Q: What chemical problem does this site pose? It lies on a response regulator transcription factor from the Terrabacteria group, possibly a single domain of it.

A: Its helices and loops present arginines, small polar side chains and exposed backbone, and a binder must compensate for the water it strips from them. The structures and binding effects here all come from computation, with nothing measured in a laboratory.

Q: The target sequence is: MPCLLRGAAPQPINPGAVTQPEELSPSELRVLRHLPTNLTRPEIARALYVSINTINTHIRNVYSKLGAHDRSSAVQCARELGLLSTRLSGTSPK

The starting antibody variable domains are: VH: EVQLQQSGTVLARPGASVKMSCEASGYTSTNYSIHWVKQRPGQGLEWIGAINLSNGKTSYIQKFKGKAKLTAVTSTTSVYMELSSLTNEDSAVYYCTLRDLLDDTYYWGQGTLVTVSA VL: EIVLTQSPVTLSVTPGDSVSLSCRASRDIHDEFHWFQQTSHESPRLLIKYADELESGIPSRFSGSGSGTDFTLSINSVETEDFGMYFCQQHDSSSYTFGGGTKLEIK

Here is the predicted structure of the unmutated complex.
Amino acid sequence: MPCLLRGAAPQPINPGAVTQPEELSPSELRVLRHLPTNLTRPEIARALYVSINTINTHIRNVYSKLGAHDRSSAVQCARELGLLSTRLSGTSPK
Amino acid sequence: EVQLQQSGTVLARPGASVKMSCEASGYTSTNYSIHWVKQRPGQGLEWIGAINLSNGKTSYIQKFKGKAKLTAVTSTTSVYMELSSLTNEDSAVYYCTLRDLLDDTYYWGQGTLVTVSA
Amino acid sequence: EIVLTQSPVTLSVTPGDSVSLSCRASRDIHDEFHWFQQTSHESPRLLIKYADELESGIPSRFSGSGSGTDFTLSINSVETEDFGMYFCQQHDSSSYTFGGGTKLEIK
Repeated sequence: MPCLLRGAAPQPINPGAVTQPEELSPSELRVLRHLPTNLTRPEIARALYVSINTINTHIRNVYSKLGAHDRSSAVQCARELGLLSTRLSGTSPK
Repeated sequence: EVQLQQSGTVLARPGASVKMSCEASGYTSTNYSIHWVKQRPGQGLEWIGAINLSNGKTSYIQKFKGKAKLTAVTSTTSVYMELSSLTNEDSAVYYCTLRDLLDDTYYWGQGTLVTVSA
Repeated sequence: EIVLTQSPVTLSVTPGDSVSLSCRASRDIHDEFHWFQQTSHESPRLLIKYADELESGIPSRFSGSGSGTDFTLSINSVETEDFGMYFCQQHDSSSYTFGGGTKLEIK
């Protein structure tokens, strides 16, 4: 199943269909980049200096925008879309 | 308040098919999936699969591919599960459930009992 | 598929006892893990979300711990309404799975 941002789906109808792609916010991208790690949601919240409720909101929005319903699918989708840069954060040995 | 109403008890013969329904009310989001869970008497819970209400995409655990078919009706909030080629191993209660990913609240239907007997 | 192994299969206790139930995952599932309770023939209900977060409306005698592969549900001073089945569930992958369940029964 191809992974696409919501609103960036294949064009099943004319080119003017559907909404503009809904991009991830900087905060959502920050959370997304922690999902491939071994960190739990509370650990991500601590790493980003935000509440667990804020992390849950970001994760919901990330999942909605990626069309994912679980952590592994969200990470896989993000990789397919090139959203997980390895340049700065991905040099961690693992 | 979110409520999931499932269709009534089904009595079926081996080899037949059954189609059961799950209707959600009180839930306004279209970005969630309806999941189906099987429970045989005295046994645990088995996840069957899910259908995404916004795009109609389905997923199934391998055991249920070709056995279960999930569909949705675009004019209502109803989803359906059809079980084919019934055997006595299919005698179970089948639940539909909706998971709210923001707060991880689960909404469960009351279950549909399927009894397969000769 | 991620396998969840619950132990013990059955736990017989007297009301007032404190108990712990175990669930082990076949791989690291972070805290993408819930505990459900099913008493009688009713639908399951969520007890503990994300391994250690008590669901609204659930008594504080229930608690959860663990992350990664090893998870524990604790019930401090079991009450008569607590007897029934307990299931763990993971949602770390696209194929959700449940553990086989632990039956909590009156001794």

How are the trials judged?

A: Each is compared with the reference, the best design so far. Numbering runs sequentially along each chain, without an antibody numbering scheme.

Q: Trial 1 is light-chain D92S. Asp92 hydrogen-bonds through its backbone to target Ser72. What happens?

A: The predicted loss is large, and no reliable binding arrangement emerges. Serine has the same backbone atoms, so the aspartate side chain may help position this loop.

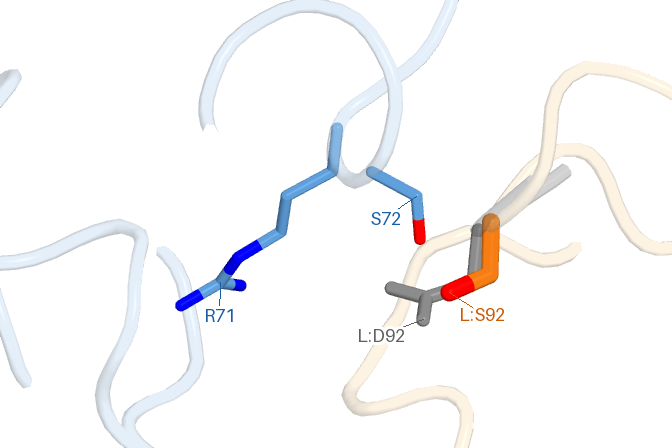
Light-chain D92S near target Arg71 and Ser72, with the old side chain gray, the new one orange and target residues blue. Each close-up shows one of several predicted models, with close polar atoms joined by dashes; the text counts only contacts that most of the models share.

Q: Trial 2 combines heavy-chain L101G and L102E. The leucines rest against target His69 and Arg60, respectively.

A: Predicted affinity decreases sharply, leaving the docking uncertain. Losing both hydrophobic side chains probably costs packing, and glycine may loosen the loop.

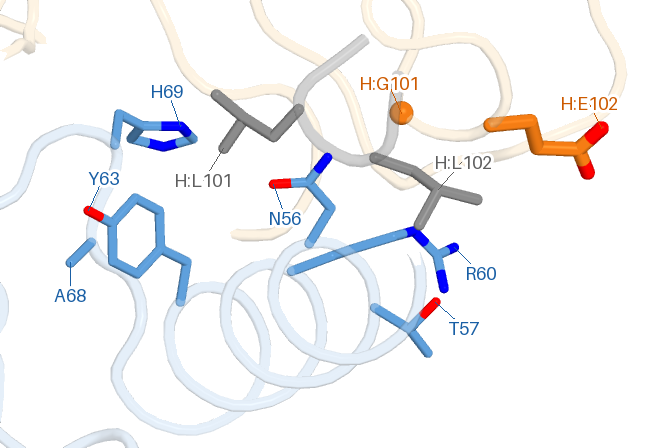
Heavy-chain L101G and L102E near target Arg60, Tyr63 and His69.

Q: In trial 3, light-chain Y96I replaces a tyrosine hydrogen-bonded to the backbone of target His69.

A: This is predicted to be very harmful, and the complex cannot be placed with confidence. Isoleucine lacks the reach and hydroxyl that the bond presumably needs.

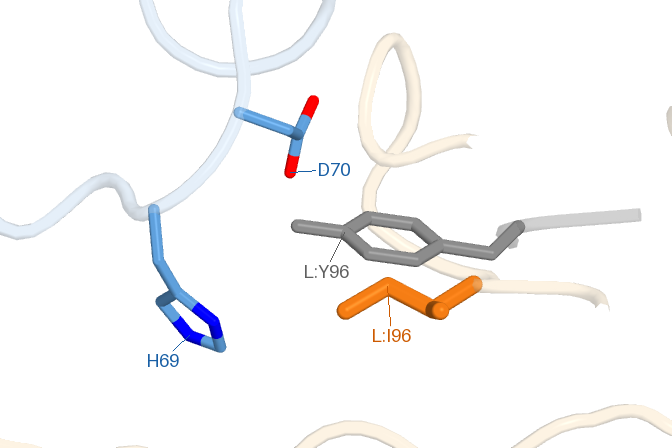
Light-chain Y96I near target His69 and Asp70.

Q: What about trial 4, heavy-chain D104E? Asp104 forms a salt bridge with target Arg41.

A: It brings a predicted gain and becomes the reference. Yet Glu104 holds no consistent target contact. Heavy-chain Asn55 gains a hydrogen bond to the backbone of target Gly67, while heavy-chain Asn31 loses one to target Ser64. These contacts leave the gain unexplained.

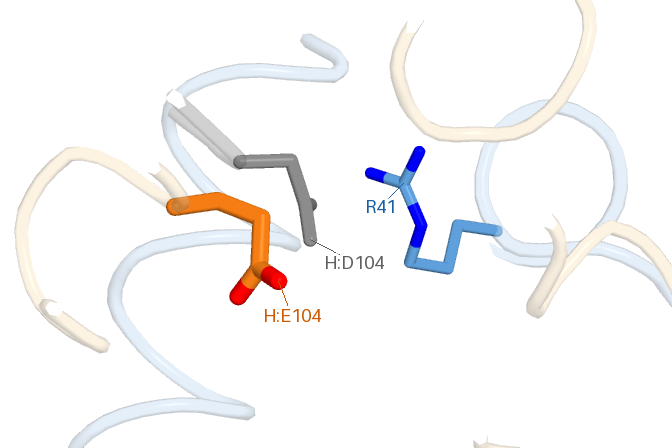
Heavy-chain D104E near target Arg41.

Q: Trial 5 pairs heavy-chain L102K with light-chain H30R. Leu102 packs against target Arg60 and bonds to it through its backbone. His30 bonds to the backbone of target Thr37 and lies against Asn38 and Arg71.

A: The pair is predicted to strengthen binding, and both join the reference. Lys102 keeps leucine's contacts, while Arg30 keeps histidine's and also reaches the backbone of target Leu35. Light-chain Glu32 gains a salt bridge with target Arg71, perhaps offsetting the like charge of nearby Arg30. Neither replacement can be credited alone.

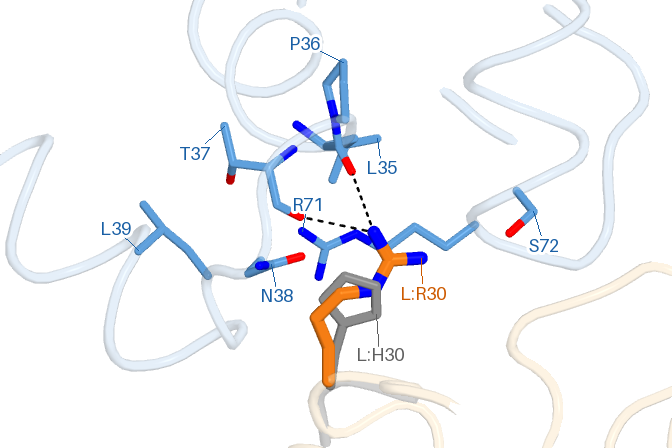
Light-chain H30R near target Leu35, Thr37, Asn38 and Arg71.

Q: Trial 6 makes heavy-chain Y32K and light-chain D31W. Tyr32 grazes target His69; Asp31 touches target Thr40 and bonds to the backbone of Arg41.

A: A large predicted loss follows, without a dependable structure. Tryptophan cannot accept a hydrogen bond as aspartate does and may crowd the site, though the lysine could also contribute.

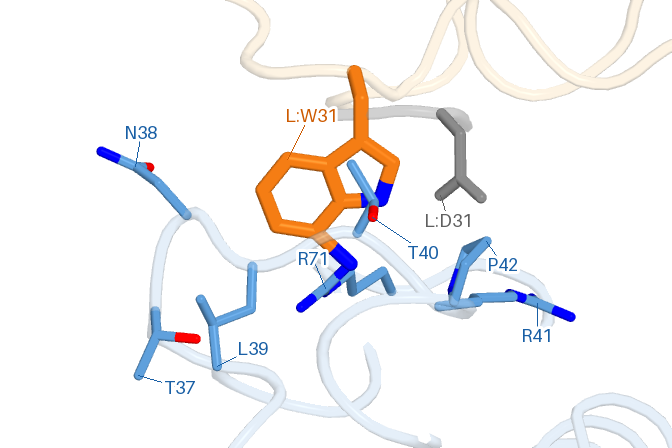
Light-chain D31W near target Thr40 and Arg41.

Q: Trial 7 is heavy-chain R99W with light-chain D92E. Arg99 bonds to the backbone of target His69, and Asp92 uses backbone and side chain to bond to target Ser72.

A: Binding is predicted to weaken greatly. Trp99 only brushes His69, and Glu92 retains just part of the bonding to Ser72. New salt bridges from heavy-chain Glu104 to target Arg41 and Arg60 apparently cannot compensate.

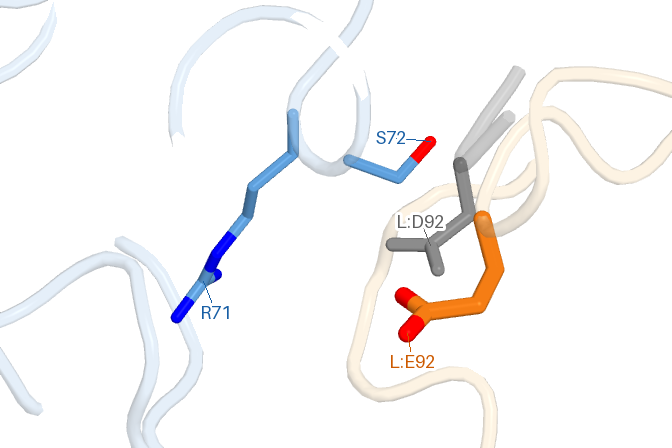
Light-chain D92E near target Arg71 and Ser72.

Q: And trial 8, heavy-chain T28I with light-chain E32P? Thr28 has no lasting target contact, while Glu32 forms salt bridges with target Arg41 and Arg71.

A: Together they are predicted to be very harmful, and the binder's placement is uncertain. Proline removes the charge and constrains the backbone, making it the likelier cause.

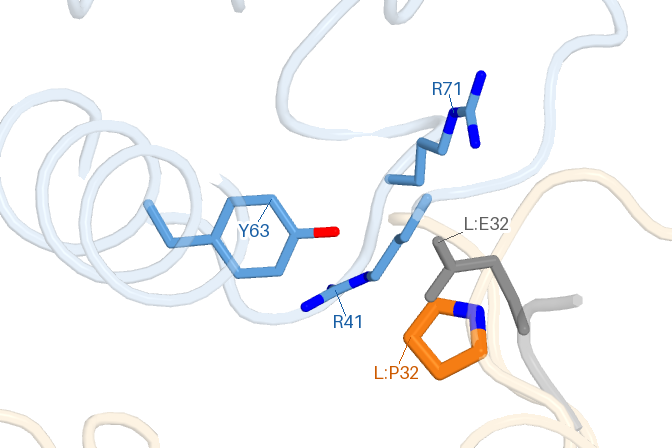
Light-chain E32P near target Arg41, Tyr63 and Arg71.

Q: Trial 9 brings heavy-chain S29V and S33Y. Ser29 stays largely clear of the target, and Ser33 touches target His69.

A: Predicted affinity decreases steeply. Val29 also stays clear, while Tyr33 packs against target Ala68 and His69 and bonds to the backbone of Gly67. The added contacts do not explain the loss; strain within the loop is possible.

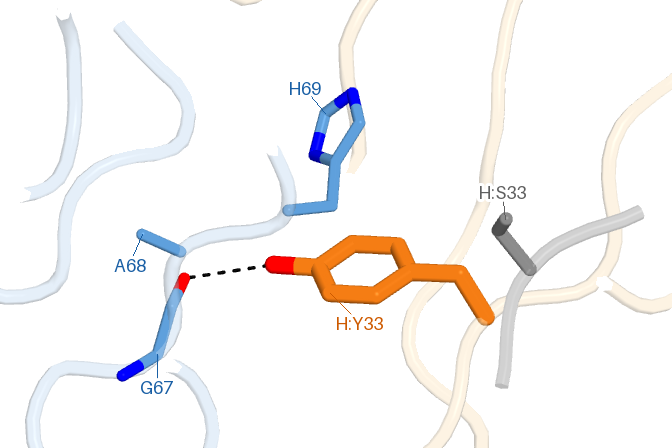
Heavy-chain S33Y near target Gly67, Ala68 and His69.

Q: Trial 10 combines heavy-chain G56L and light-chain R30Y. Gly56 has no regular target partner; Arg30 bonds to the backbone of target Leu35 and Thr37.

A: The result is a large predicted loss, with no trustworthy docking. Tyrosine may be unable to reproduce arginine's bonds, or leucine may distort a turn that suits glycine.

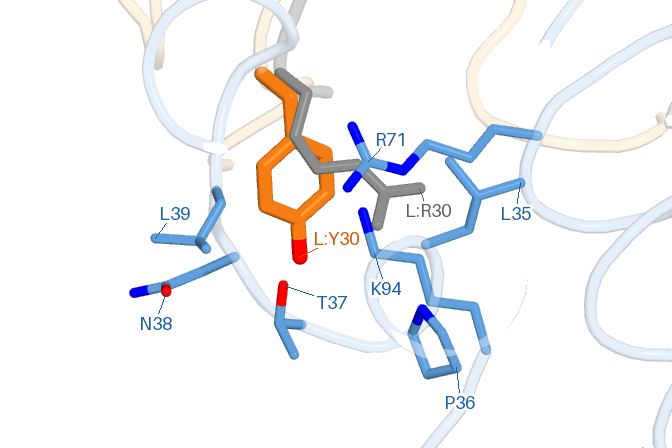
Light-chain R30Y near target Leu35, Thr37 and Arg71.

Q: Trial 11 makes light-chain R30H and Y50I. Arg30 has those same partners, and Tyr50 both packs against and hydrogen-bonds to target Arg41.

A: This is predicted to weaken binding. His30 keeps the bond to Thr37 but misses Leu35, and Ile50 keeps only the packing. Either lost hydrogen bond could matter.

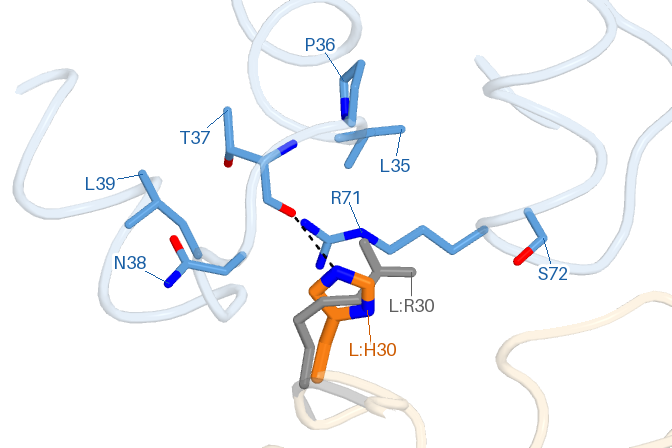
Light-chain R30H near target Leu35, Thr37 and Arg71.

Q: Trial 12 is heavy-chain N55T with light-chain Y96M. Asn55 touches target Pro10 and bonds to the backbone of Gly67; Tyr96 bonds to that of target His69.

A: The predicted loss is large. The binder shifts, Thr55 only skims Pro10, and Met96 finds no steady partner. As in trial 3, removing the tyrosine hydroxyl may be costly.

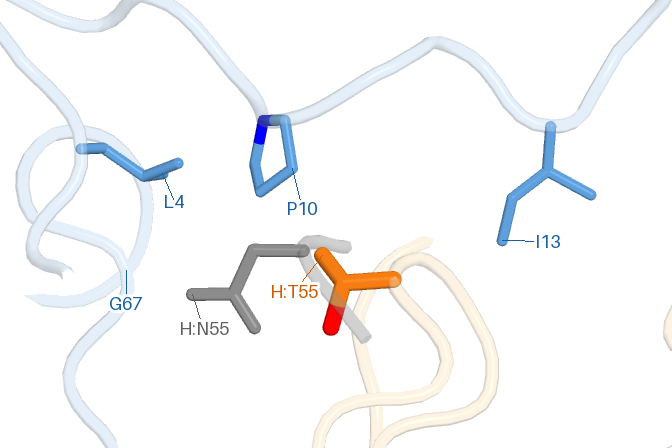
Heavy-chain N55T near target Pro10 and Gly67.

Q: What does light-chain E53M do in trial 13? Glu53 scarcely reaches target Asn56.

A: It is predicted to be harmful. Met53 settles against target Ile52 and Asn56, but heavy-chain Ser33 loses contact with target His69, which may outweigh the new packing.

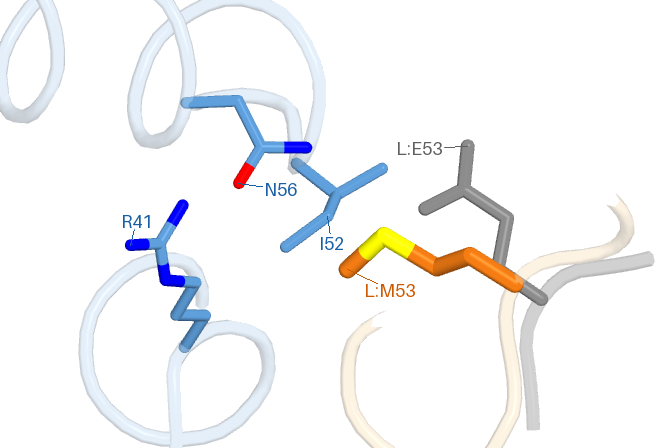
Light-chain E53M near target Ile52 and Asn56.

Q: Trial 14 pairs heavy-chain L53P and K102E. Leu53 touches target Ile13, and Lys102 packs against target Arg60 and bonds to it through its backbone.

A: Predicted affinity decreases greatly. Glu102 keeps those contacts and adds a salt bridge to Arg60, while Pro53 loses Ile13. Proline may disturb its loop, but glutamate also features in trial 2's predicted loss, so either could be responsible.

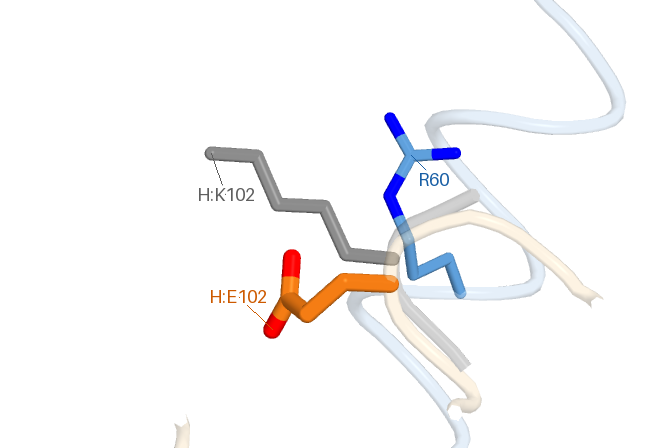
Heavy-chain K102E near target Arg60.

Q: Trial 15 combines heavy-chain L101V with light-chain E53M. Leu101 rests on target His69, and Glu53 grazes target Asn56.

A: The combination is predicted to be helpful, and both enter the reference. Val101 packs against target Tyr63, Ser64 and His69, and Met53 against target Ile52 and Asn56. The binder shifts, letting the backbones of heavy-chain Tyr32 and Ser33 bond to His69, although light-chain Glu32 loses its bridge to target Arg41 and light-chain Asp92 a bond to target Ser72. Since E53M alone gives a predicted loss, valine makes the difference here, perhaps because its shorter side chain allows a closer fit.

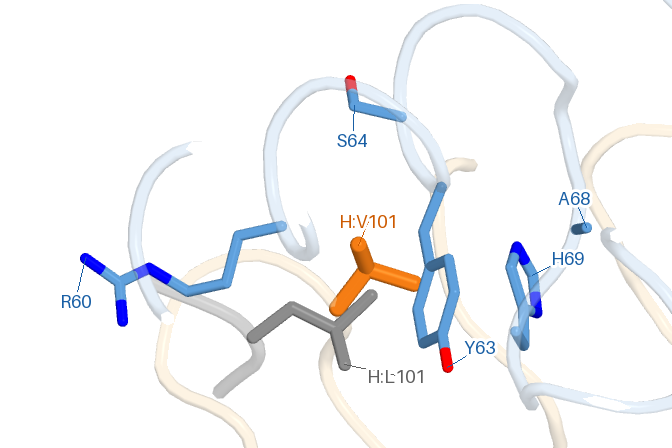
Heavy-chain L101V near target Tyr63, Ser64 and His69.

Q: Trial 16 is heavy-chain N52F. Asn52 bonds to the backbone of target Gly67 and touches His69.

A: It is predicted to weaken binding considerably. Phe52 still touches His69 but cannot make the hydrogen bond, and heavy-chain Ser54 loses both target residues. The ring probably disrupts a close polar fit.

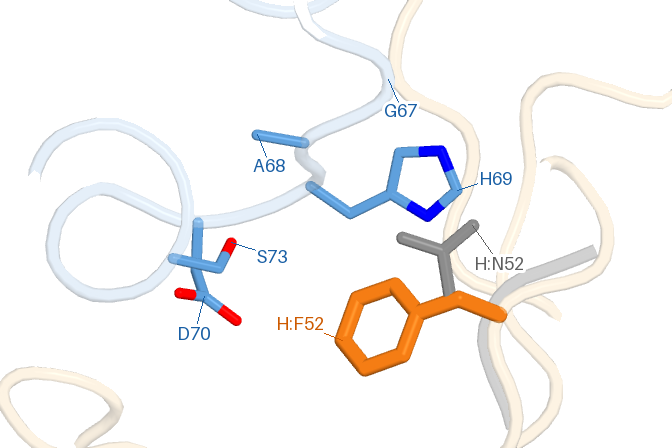
Heavy-chain N52F near target Gly67 and His69.

Q: Trial 17 makes heavy-chain S54D and V101N. Ser54 touches target Gly67 and bonds to His69; Val101 packs against target Tyr63, Ser64 and His69.

A: There is a predicted loss. Asp54 adds a salt bridge to target Arg6, and Asn101 bonds to the backbone of target Arg60. However, Asn101 packs only against Tyr63, and heavy-chain Ser33 loses its bonds to His69, which may cost more.

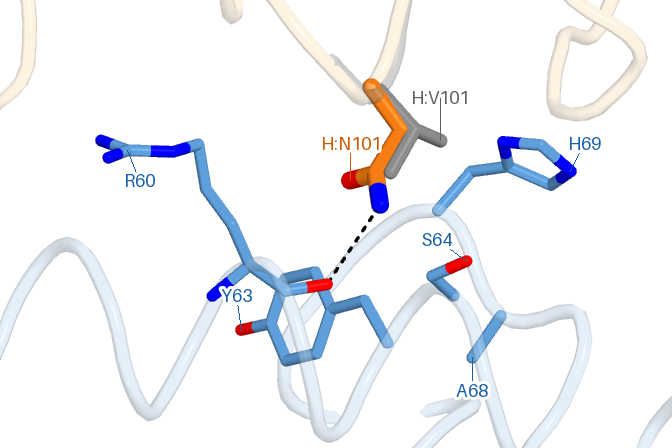
Heavy-chain V101N near target Arg60, Tyr63, Ser64 and His69.

Q: Trial 18 pairs heavy-chain S33T with light-chain R30K. Ser33 hydrogen-bonds to target His69, and Arg30 to the backbone of target Leu35 and Thr37.

A: Predicted affinity decreases. The binder shifts, and both new residues keep packing contacts without the hydrogen bonds. Heavy-chain Asn31 and Tyr32 also lose their bonds to His69. Even similar side chains seem to miss the required geometry.

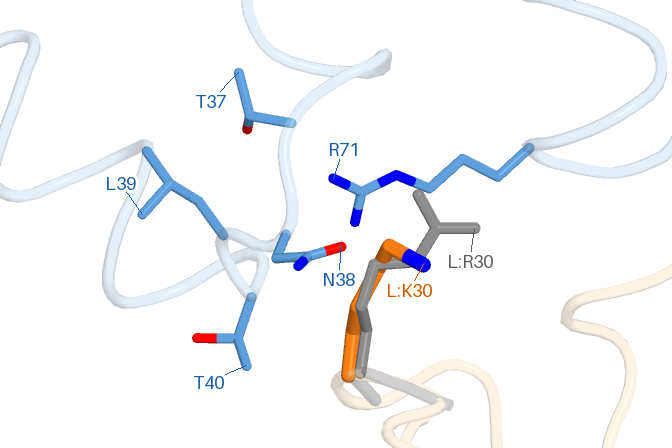
Light-chain R30K near target Thr37, Asn38 and Arg71.

Q: Which design is best overall?

A: The one from trial 15, with heavy-chain L101V, L102K and D104E and light-chain H30R and E53M. It shows a large predicted gain over the start, with a confidently modelled interface.

Its sequences are: VH: EVQLQQSGTVLARPGASVKMSCEASGYTSTNYSIHWVKQRPGQGLEWIGAINLSNGKTSYIQKFKGKAKLTAVTSTTSVYMELSSLTNEDSAVYYCTLRDVKDETYYWGQGTLVTVSA VL: EIVLTQSPVTLSVTPGDSVSLSCRASRDIRDEFHWFQQTSHESPRLLIKYADMLESGIPSRFSGSGSGTDFTLSINSVETEDFGMYFCQQHDSSSYTFGGGTKLEIK

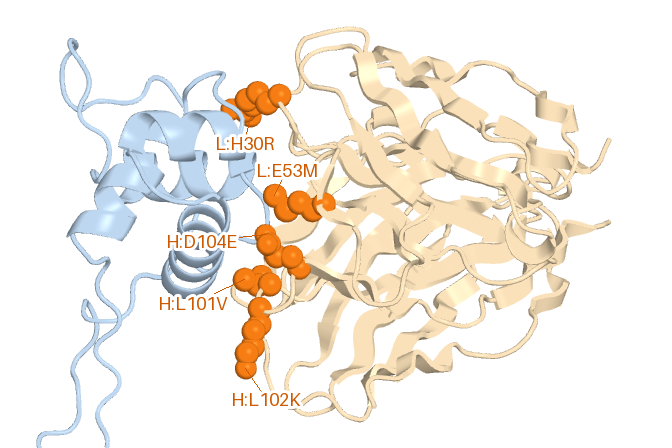
The final complex, with the target pale blue, the binder pale orange and side chains that differ from the start as orange spheres.

Q: What does this target want from a binder?

A: The predictions favor precise hydrogen bonding around the target's Gly67–Asp70 loop. Small polar heavy-chain Asn31, Ser33, Asn52 and Ser54 surround it, longer heavy-chain Arg99 and light-chain Tyr96 reach in, and compact, hydrophobic heavy-chain Val101 packs alongside.

For the target's arginines, they favor acidic partners: heavy-chain Glu104, which bridges Arg41 and Arg60 in the final model, and light-chain Glu32 at Arg71. Light-chain Tyr50 and Asp31 hydrogen-bond to target Arg41, and light-chain Arg30 reaches the backbone of target Leu35 and Thr37. Light-chain Met53 covers target Ile52 but is favored only in the design with heavy-chain Val101.

They disfavor replacing light-chain Asp92 or Tyr96, putting bulky rings in place of small polar residues, and introducing proline into these loops, though much of that evidence comes from paired replacements. An added salt bridge or packing contact is no guarantee of a predicted gain, especially when contacts with target His69 are lost.